The target is the DNA mimic protein DMP19 C-terminal domain-containing protein from a Gammaproteobacteria bacterium.

Target sequence: MSAINELRNIAQEENSAVGVTNLNQWVLRKVEAEGYENLTMEEKVIIHVNALDWEISNHGINRLIFGSDIRFAEEMAECLRRIGAQKTATYFDELVSRIPNWPLPEDKDEREAYFKSLDDEDIQKLDIGIRKLSTANEDLFTGLCNYFDSIRERLAYRTSE

Starting minibinder sequence: MDDYLYPVDSDTLDEVKEWLEENGKYITEDEIKDQIKRANKNGDKKAFFFWAIVYFFWKEDNR

Structure prediction before any mutation:
């Protein structure tokens, strides 16, 4: 199935949770094929917020910050604001502001080496900030579903061209 | 699978792979969608991501 036809099918998905799931996977394949820099802001919102929602539940915020493309961490707060998750966005900005030498290098191996170099005090500060994210009490996935519903007509219209 | 593109722990990924080996030929797309819907409705994040990853690999097998 062509990428255009798949996107049309995603835009028409009746259930918003299934739609978000399919769109997230479609965007991740686009990143692999075309690179992150070719994403629209709408596409960035989908994969950033979905990744954070997962990593909060899986205690993987450190993987997100130090072990993924740095732009996930750099652009997270803007993506969160676009779905209305204002407290989570503020807490994420506070979390990364506690990282010495932020912003971190683009190279993943350098970021991982930097993370291993952090002393116990810096790790404790990170842990406090990570726990604070959970206290925002904003349902990120519901926000994603509402966001998906708000953009689905543009996705279908875009593919008609 | 690159951790960046599929941020899932290895235990979850192994569980999905094993499940698909036994069940992938027999499950339909609508059944997977139903599992995603149910997990979301119940607030079961672990089940939700399990089924989302199942769906991803099931689609890769061109079903």
């Amino acid at each position: 199935m062509s990428a255009i036809n798949e996107l049309r099918n995603i835009a028409q998905e009746e259930n918003s949770a299934v739609g978000v799931t399919n769109l997230n996977q479609w965007v991740l394949r686009k990143v692999e094929a075309e690179g992150y820099e070719n994403l629209t802001m709408e596409e960035k919102v989908i994969i950033h917020v979905n990744a954070l929602d997962w990593e909060i539940s899986n205690h993987g915020i450190n993987r997100l910050i130090f072990g993924s493309d740095i732009r996930f961490a750099e652009e997270m707060a803007e993506c969160l604001r676009r779905i209305g998750a204002q407290k989570t966005a503020t807490y994420f900005d506070e979390l990364v502001s506690r990282i010495p030498n932020w912003p971190l290098p683009e190279d993943k191996d350098e970021r991982e080496a930097y993370f291993k170099s952090l002393d116990d005090e810096d790790i404790q500060k990170l842990d406090i900030g990570i726990r604070k994210l959970s206290t925002a009490n904003e349902d990120l996935f519901t926000g994603l579903c509402n966001y998906f519903d708000s953009i689905r007509e543009r996705l279908a219209y875009r593919t008609s061209e | 699978m690159d951790d960046y593109l599929y941020p899932v722990d290895s235990d979850t990924l192994d569980e999905v792979k094993e499940w698909l080996e036994e069940n992938g030929k027999y499950i339909t797309e609508d059944e997977i969608k139903d599992q995603i819907k149910r997990a979301n409705k119940n607030g079961d994040k672990k089940a939700f991501f399990f089924w989302a990853i199942v769906y991803f690999f099931w689609k890769e097998d061109n079903r």

All structures and outcomes described here were computed, and none was measured in an experiment.

The first mutant, F49E, scored below the starting design. In the binder's third helix, Phe49 had packed against the target's Trp54, whereas the glutamate mutant could not be placed on the target reliably. Trading an aromatic ring for a charged carboxylate probably removed hydrophobic contact that this design depended on.

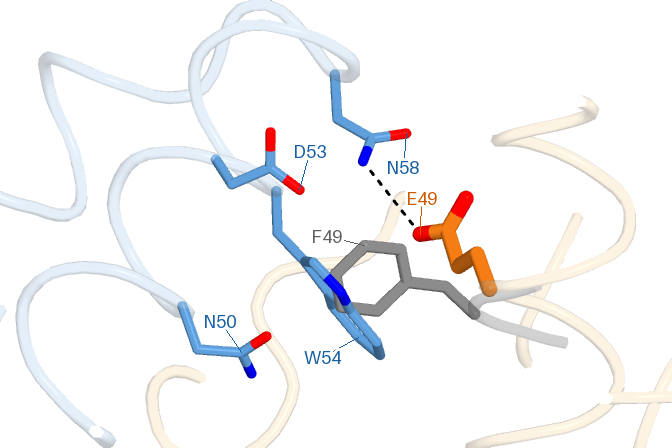
F49E is shown near Asp53, Trp54 and Asn58, with the old side chain in gray, the new one in orange and the target's residues in blue. Throughout, dashed lines are the polar contacts of just the one model drawn; the description keeps to bonds found in a majority of the models.

With I36K, F48M and F56Y together, the modelled interface deteriorated. Ile36, in the binder's second helix, had rested on the target's Val18, while Phe48 and Phe56, in the third, had met its Phe141 and its Gln25 and Arg29, respectively. The new arrangement was uncertain. A lysine seems a poor partner for valine, but no single substitution could be blamed.

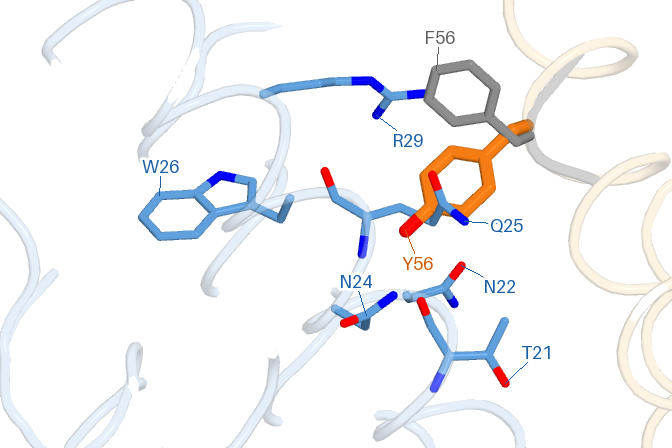
F56Y is overlaid on the earlier pose, near the target's Gln25, Trp26 and Arg29.

The combination of L5W, K33F and K45R was predicted to be harmful. Leu5, in the binder's N-terminal loop, had only grazed the target, but Lys33 and Lys45 had formed salt bridges with the target's Glu13 and Asp53. No dependable model of the complex emerged. Arginine keeps a positive charge and phenylalanine does not, so losing the Glu13 bridge is one plausible cause.

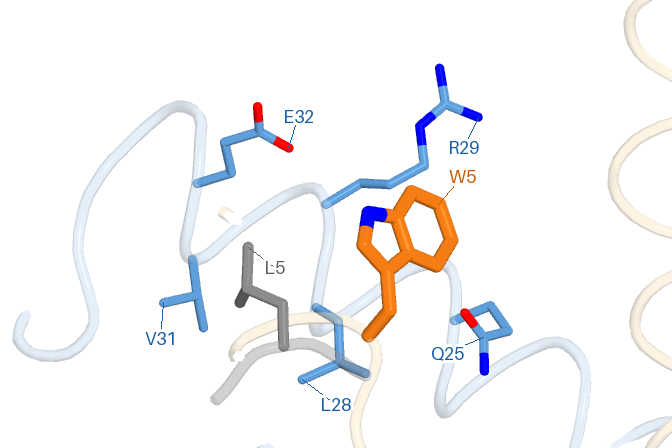
L5W is shown beside the target's Leu28, Val31 and Glu32.

K45M alone was predicted to destabilize the complex. Methionine is about as long as lysine but cannot form the salt bridge to the target's Asp53. Although the mutant's contacts were unresolved, this suggests that the charge at position 45 mattered.

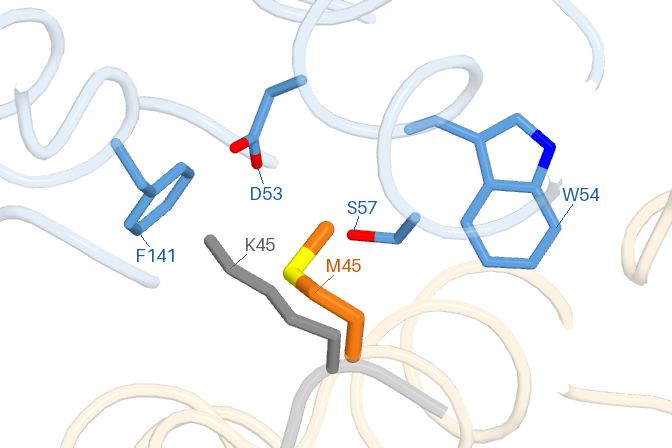
K45M is overlaid on the earlier pose, near the target's Asp53, Trp54 and Phe141.

A mutant carrying F48Y and A52K scored below the starting design. Phe48 had lain against the target's Phe141, and Ala52, one helical turn along, had lightly touched its Thr21 and Gln25. An added hydroxyl or a long, charged side chain may have been hard to accommodate there, but the placement was too uncertain to tell.

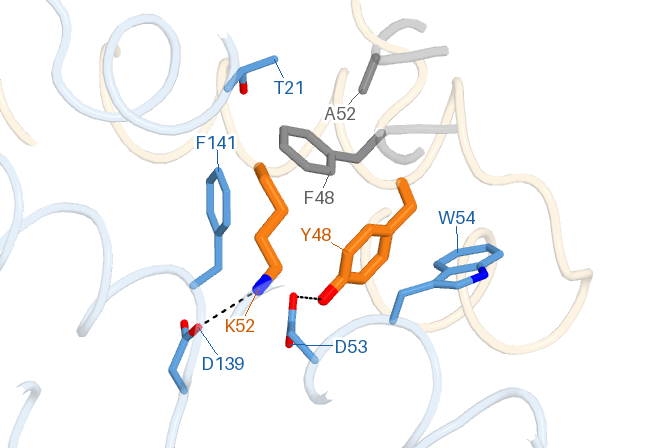
F48Y and A52K are shown among the target's Thr21, Trp54 and Phe141.

Pairing K37L with K59A made the modelled interface deteriorate. The binder's Lys37 had packed on the target's Asn15 and Val18. Lys59 had made a salt bridge to the target's Glu6 and a hydrogen bond to its Asn22, while lying near the like-charged Arg29. The mutant had no well-defined position on the target. Alanine would relieve that repulsion but forfeit both polar bonds, possibly a poor trade.

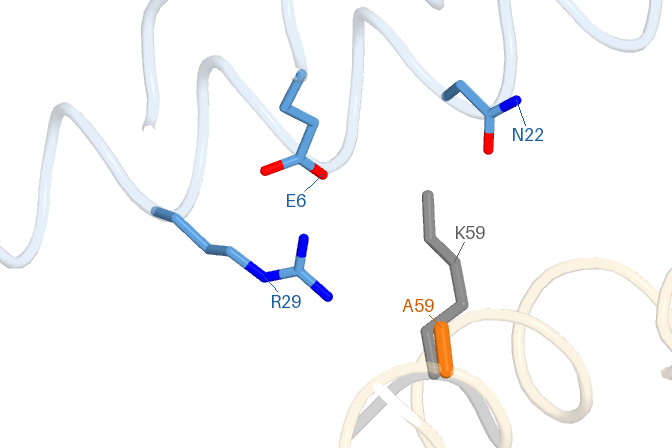
K59A is overlaid on the earlier pose, with the target's Glu6, Asn22 and Arg29.

Y4W was predicted to be helpful, and this mutant became the running best. Tyr4, in the binder's N-terminal loop, had merely brushed the target's Ser68. The binder now shifted, and Trp4 packed against the target's Ala51 and Phe72. The larger indole ring probably gave the loop a hydrophobic hold that it had lacked.

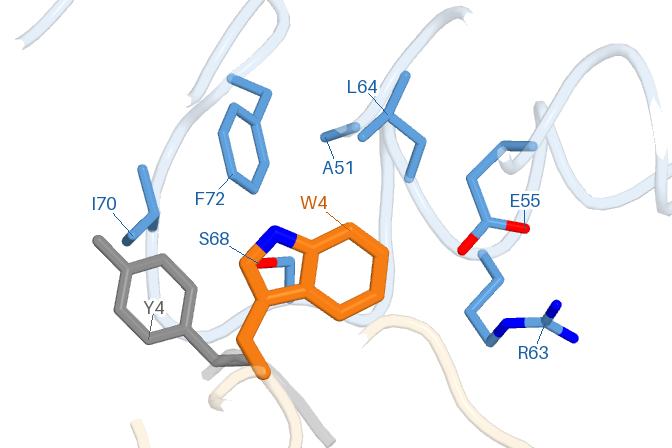
Y4W is shown with the target's Ala51, Ser68 and Phe72.

The mutant with K33S, F49D and F56P scored far below the running best. The original residues had supplied the salt bridge to the target's Glu13 and packing on its Val18, Trp54, Gln25 and Arg29. No credible arrangement was found without them. Serine and aspartate offer little hydrophobic surface, and proline can distort a helix, so several losses may have compounded.

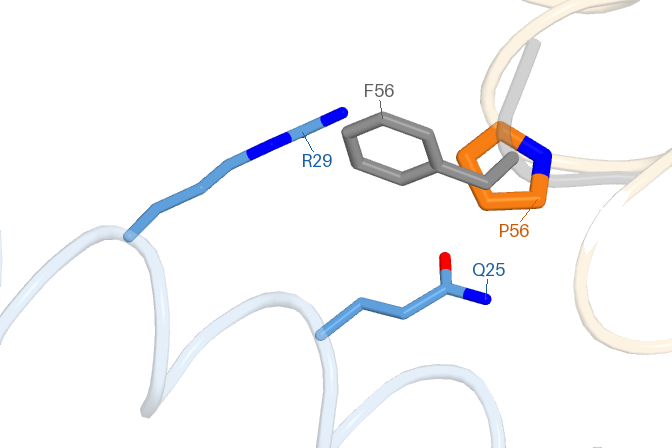
F56P is overlaid on the earlier pose, beside the target's Gln25 and Arg29.

Introducing L5Y, F49Y and Y55L was predicted to destabilize the complex. In the running best, these binder positions had packed on the target's Leu28, Trp54 and Asn22, in that order. All three replacements could in principle still pack, and with no reliable structure, the contacts did not explain the decline.

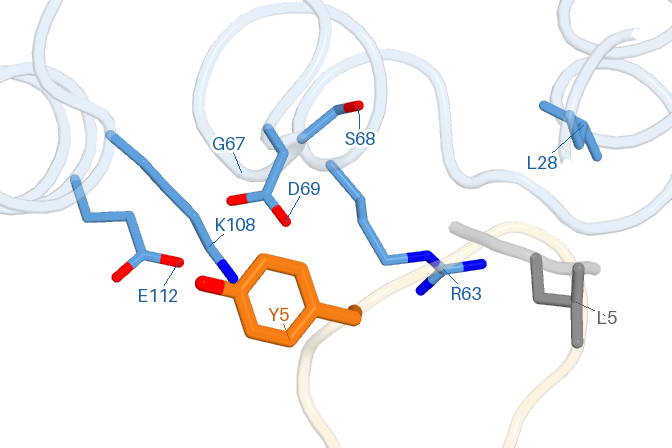
L5Y is overlaid on the earlier pose, with the target's Leu28, Arg63 and Ser68.

M1E, P7A and K33R together were predicted to be very harmful. The binder's Met1 had scarcely reached the target's Asp69, Pro7 had packed on its Trp54 and made a backbone hydrogen bond to it, and Lys33 had paired with its Glu13. The mutant's placement was unresolved. Alanine may have loosened the loop, or arginine may have fitted less well than lysine, but these effects were not separated.

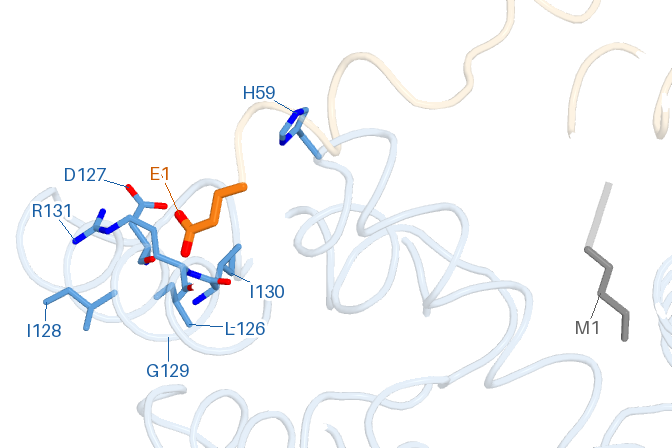
M1E is overlaid on the earlier pose, with the target's Asp127, Ile130 and Arg131.

With P7F and F48L, the modelled interface improved, and both were carried into the running best. Phe7 kept proline's packing and backbone hydrogen bond with the target's Trp54 and also reached its Ala51. Leu48 preserved the contact with the target's Phe141. The binder shifted again, gaining backbone hydrogen bonds from Met1 to the target's Glu32 and from Tyr6 and Val8 to its Arg63. The new contacts clustered in the loop, which hints at Phe7, although neither substitution was tested alone.

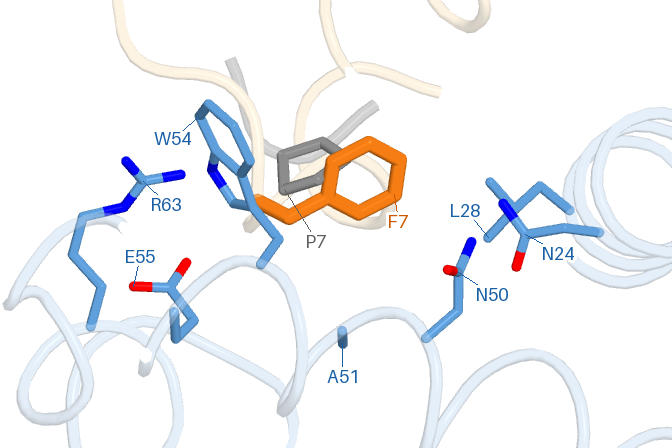
P7F is shown among the target's Ala51, Trp54 and Arg63.

The next mutant combined D9E, N40Y and F56G and scored above the running best, replacing it. Asn40, in the binder's second helix, had packed on the target's Ala17 and Phe141. Tyr40 retained these, extended to the target's Thr142 and Cys145, and formed a hydrogen bond with Thr142. A ring with a polar tip seems well suited to that mostly nonpolar patch, though its share of the gain is unknown.

Elsewhere, Glu9 only skimmed the target's Asn58, as Asp9 had its Trp54 and Arg63, and Gly56 gave up most of the packing on its Gln25. The binder's Val8 lost its bond to Arg63, while its Lys59 no longer lay close to the target's Arg29.

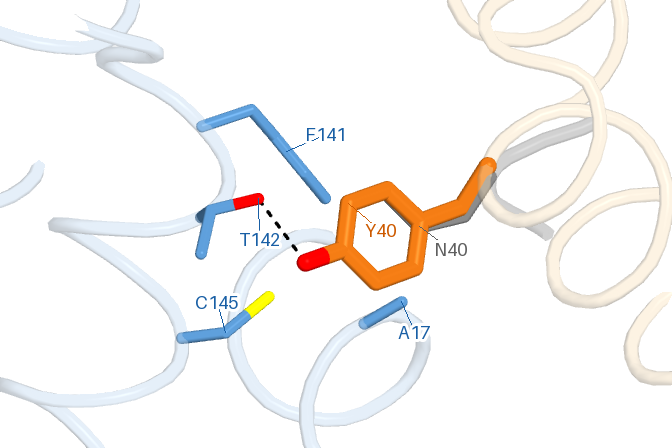
N40Y is shown with the target's Ala17, Phe141, Thr142 and Cys145.

The modelled interface deteriorated sharply with W4Y, Y6F and F49E. The binder's Trp4 had by now settled against the target's Gln25 and Leu28, whereas Tyr4 contacted its Leu28, Tyr36 and Phe72. Phe6 lacked the packing and backbone hydrogen bond that Tyr6 had made with the target's Arg63, and Glu49 hardly touched its Trp54. A backbone hydrogen bond between the binder's Ala52 and the target's Gln25 also disappeared, suggesting a loosening that spread beyond the substituted sites.

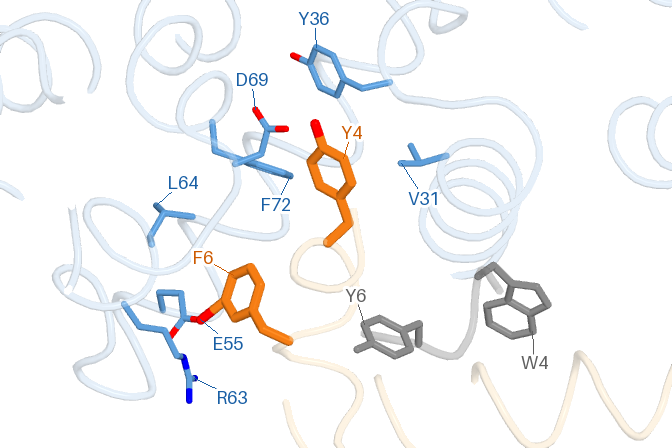
W4Y and Y6F are shown with the old binder laid onto the new pose, near the target's Tyr36, Arg63 and Phe72.

Y6F, Q35E and F49E together were predicted to stabilize the complex, and all three entered the running best. Where Tyr6 had engaged the target's Arg63, Phe6 packed on its Gly67 and Ser68. Glu49 kept the packing on the target's Trp54 and added a hydrogen bond to its Asn58, and the binder's Ala52 also came to rest on Trp54. Position 35 made no steady target contact before or after.

This mutant differed from the preceding one only in retaining Trp4 and carrying Glu35. The tryptophan is the likelier explanation for the contrast, although an indirect effect of Glu35 cannot be excluded. F49E had scored poorly on the starting design, so its value evidently depended on the rest of the binder.

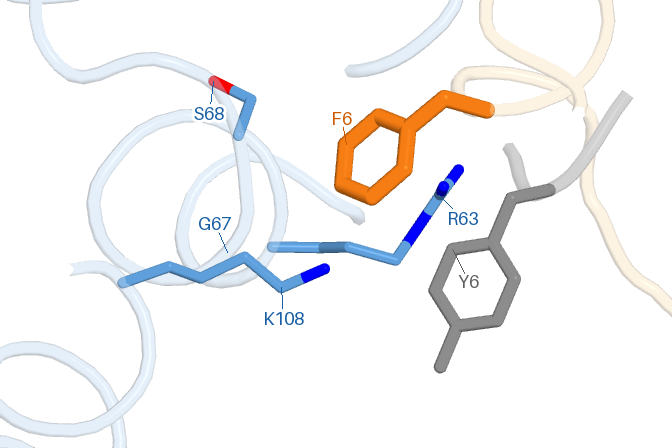
Y6F is shown beside the target's Arg63, Gly67 and Ser68.

The set W4F, F7D and E9K was predicted to be harmful. The binder's Phe7 had been nestled among the target's Ala51, Glu55, Leu64, Ser68 and Phe72, with a backbone hydrogen bond to its Arg63, but Asp7 made no lasting contact. Phe4 only grazed the target's Ser68, leaving Trp4's site on Gln25, Leu28 and Arg29. Lys9 lost Glu9's packing on the target's Asn58.

The binder moved, losing contacts from Phe6 to the target's Ser68 and from Gly56 and Glu60 to its Arg29. Aspartate would be a poor fit for a largely hydrophobic site bordered by a glutamate, though all three substitutions may have contributed.

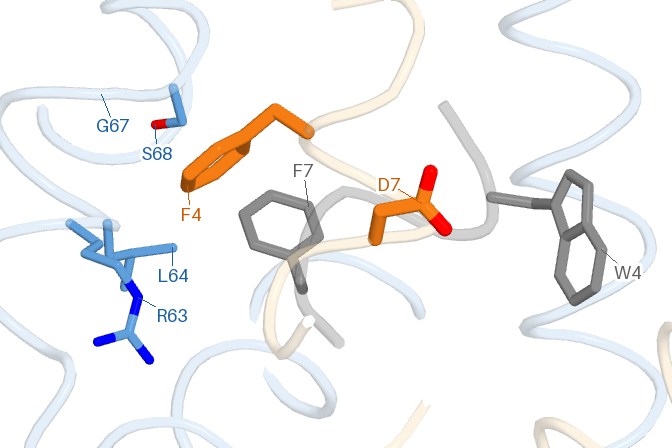
F7D and W4F are shown with the old binder laid onto the new pose, near the target's Arg63, Leu64, Gly67 and Ser68.

A mutant with M1S, E9Q and A52E scored well below the running best. The binder's Met1 had been in faint contact with the target's Glu32, and Glu9 had packed on its Asn58. Ala52 had fitted against the target's Trp54 while its backbone bonded to Gln25. The new complex could not be modelled with confidence. Crowding at position 52 would fit both this result and that of the A52K mutant, but each included other substitutions.

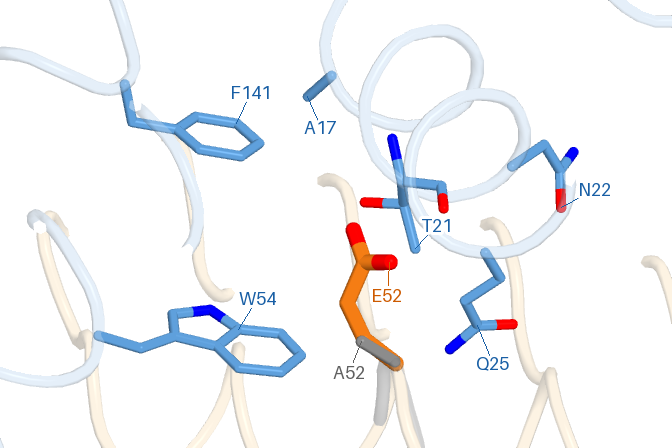
A52E is overlaid on the earlier pose, among the target's Thr21, Gln25 and Trp54.

I36V alone was predicted to destabilize the complex severely. The binder's Ile36 had packed on the target's Ala17, Val18 and Thr21, and the valine mutant had no clear placement. Valine is just one carbon smaller, so the fit here probably depended on isoleucine's reach as well as its hydrophobicity.

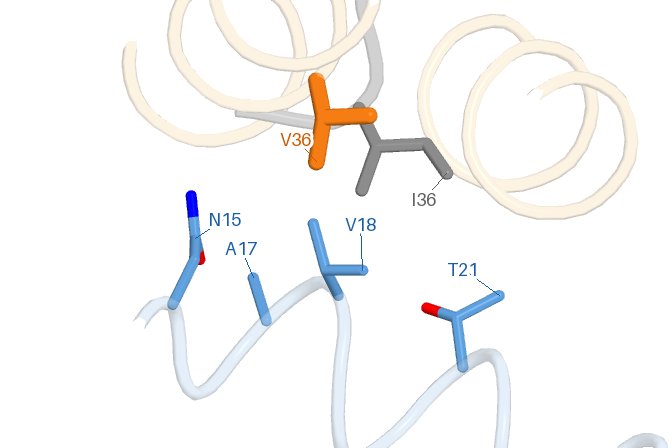
I36V is shown beside the target's Ala17, Val18 and Thr21.

The best design overall was the one reached with Y6F, Q35E and F49E, which also carried Y4W, P7F, F48L, D9E, N40Y and F56G. It scored far above the starting design, and its interface was predicted with confidence.

Final sequence: MDDWLFFVESDTLDEVKEWLEENGKYITEDEIKDEIKRAYKNGDKKALEFWAIVYGFWKEDNR

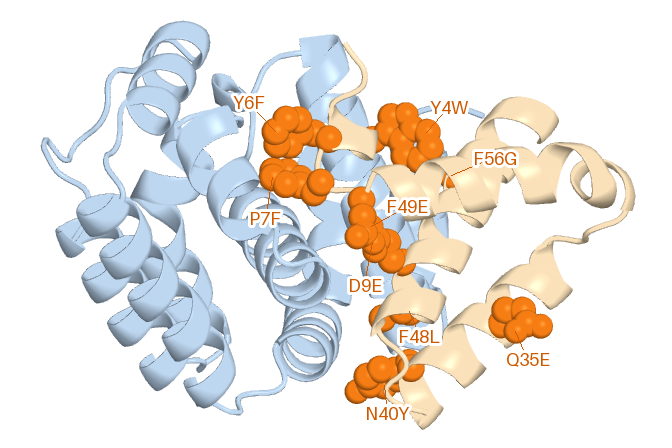
The whole final complex is shown with the target in pale blue, the binder in pale orange and the side chains that differ from the start as orange spheres.

For this target, the predictions favor a binder loop with large aromatic side chains: Trp4 against the target's Gln25, Leu28 and Arg29, Phe6 over its Gly67 and Ser68, and Phe7 among its Ala51, Leu64 and Phe72. In the second helix they favor Ile36 on the target's Ala17, Val18 and Thr21, and Tyr40 on its Phe141, Thr142 and Cys145. In the third, the favored arrangement placed Leu48 on Phe141 and Glu49 by the target's Trp54 and Asn58, with the small Ala52 and Gly56 allowing backbone bonds to its Gln25. Complementary charges completed the modelled interface, pairing the binder's Lys33, Lys45, Lys59 and Glu60 with the target's Glu13, Asp53 and Asp139, Glu6, and Arg29, respectively.

Single substitutions argue against shortening Ile36, neutralizing Lys45, having tyrosine in place of Trp4, or introducing Glu49 into an otherwise unchanged starting design. Less directly, the predictions disfavor aspartate at binder position 7, long charged side chains at 52, proline at 56, and replacing Lys33 or Lys59.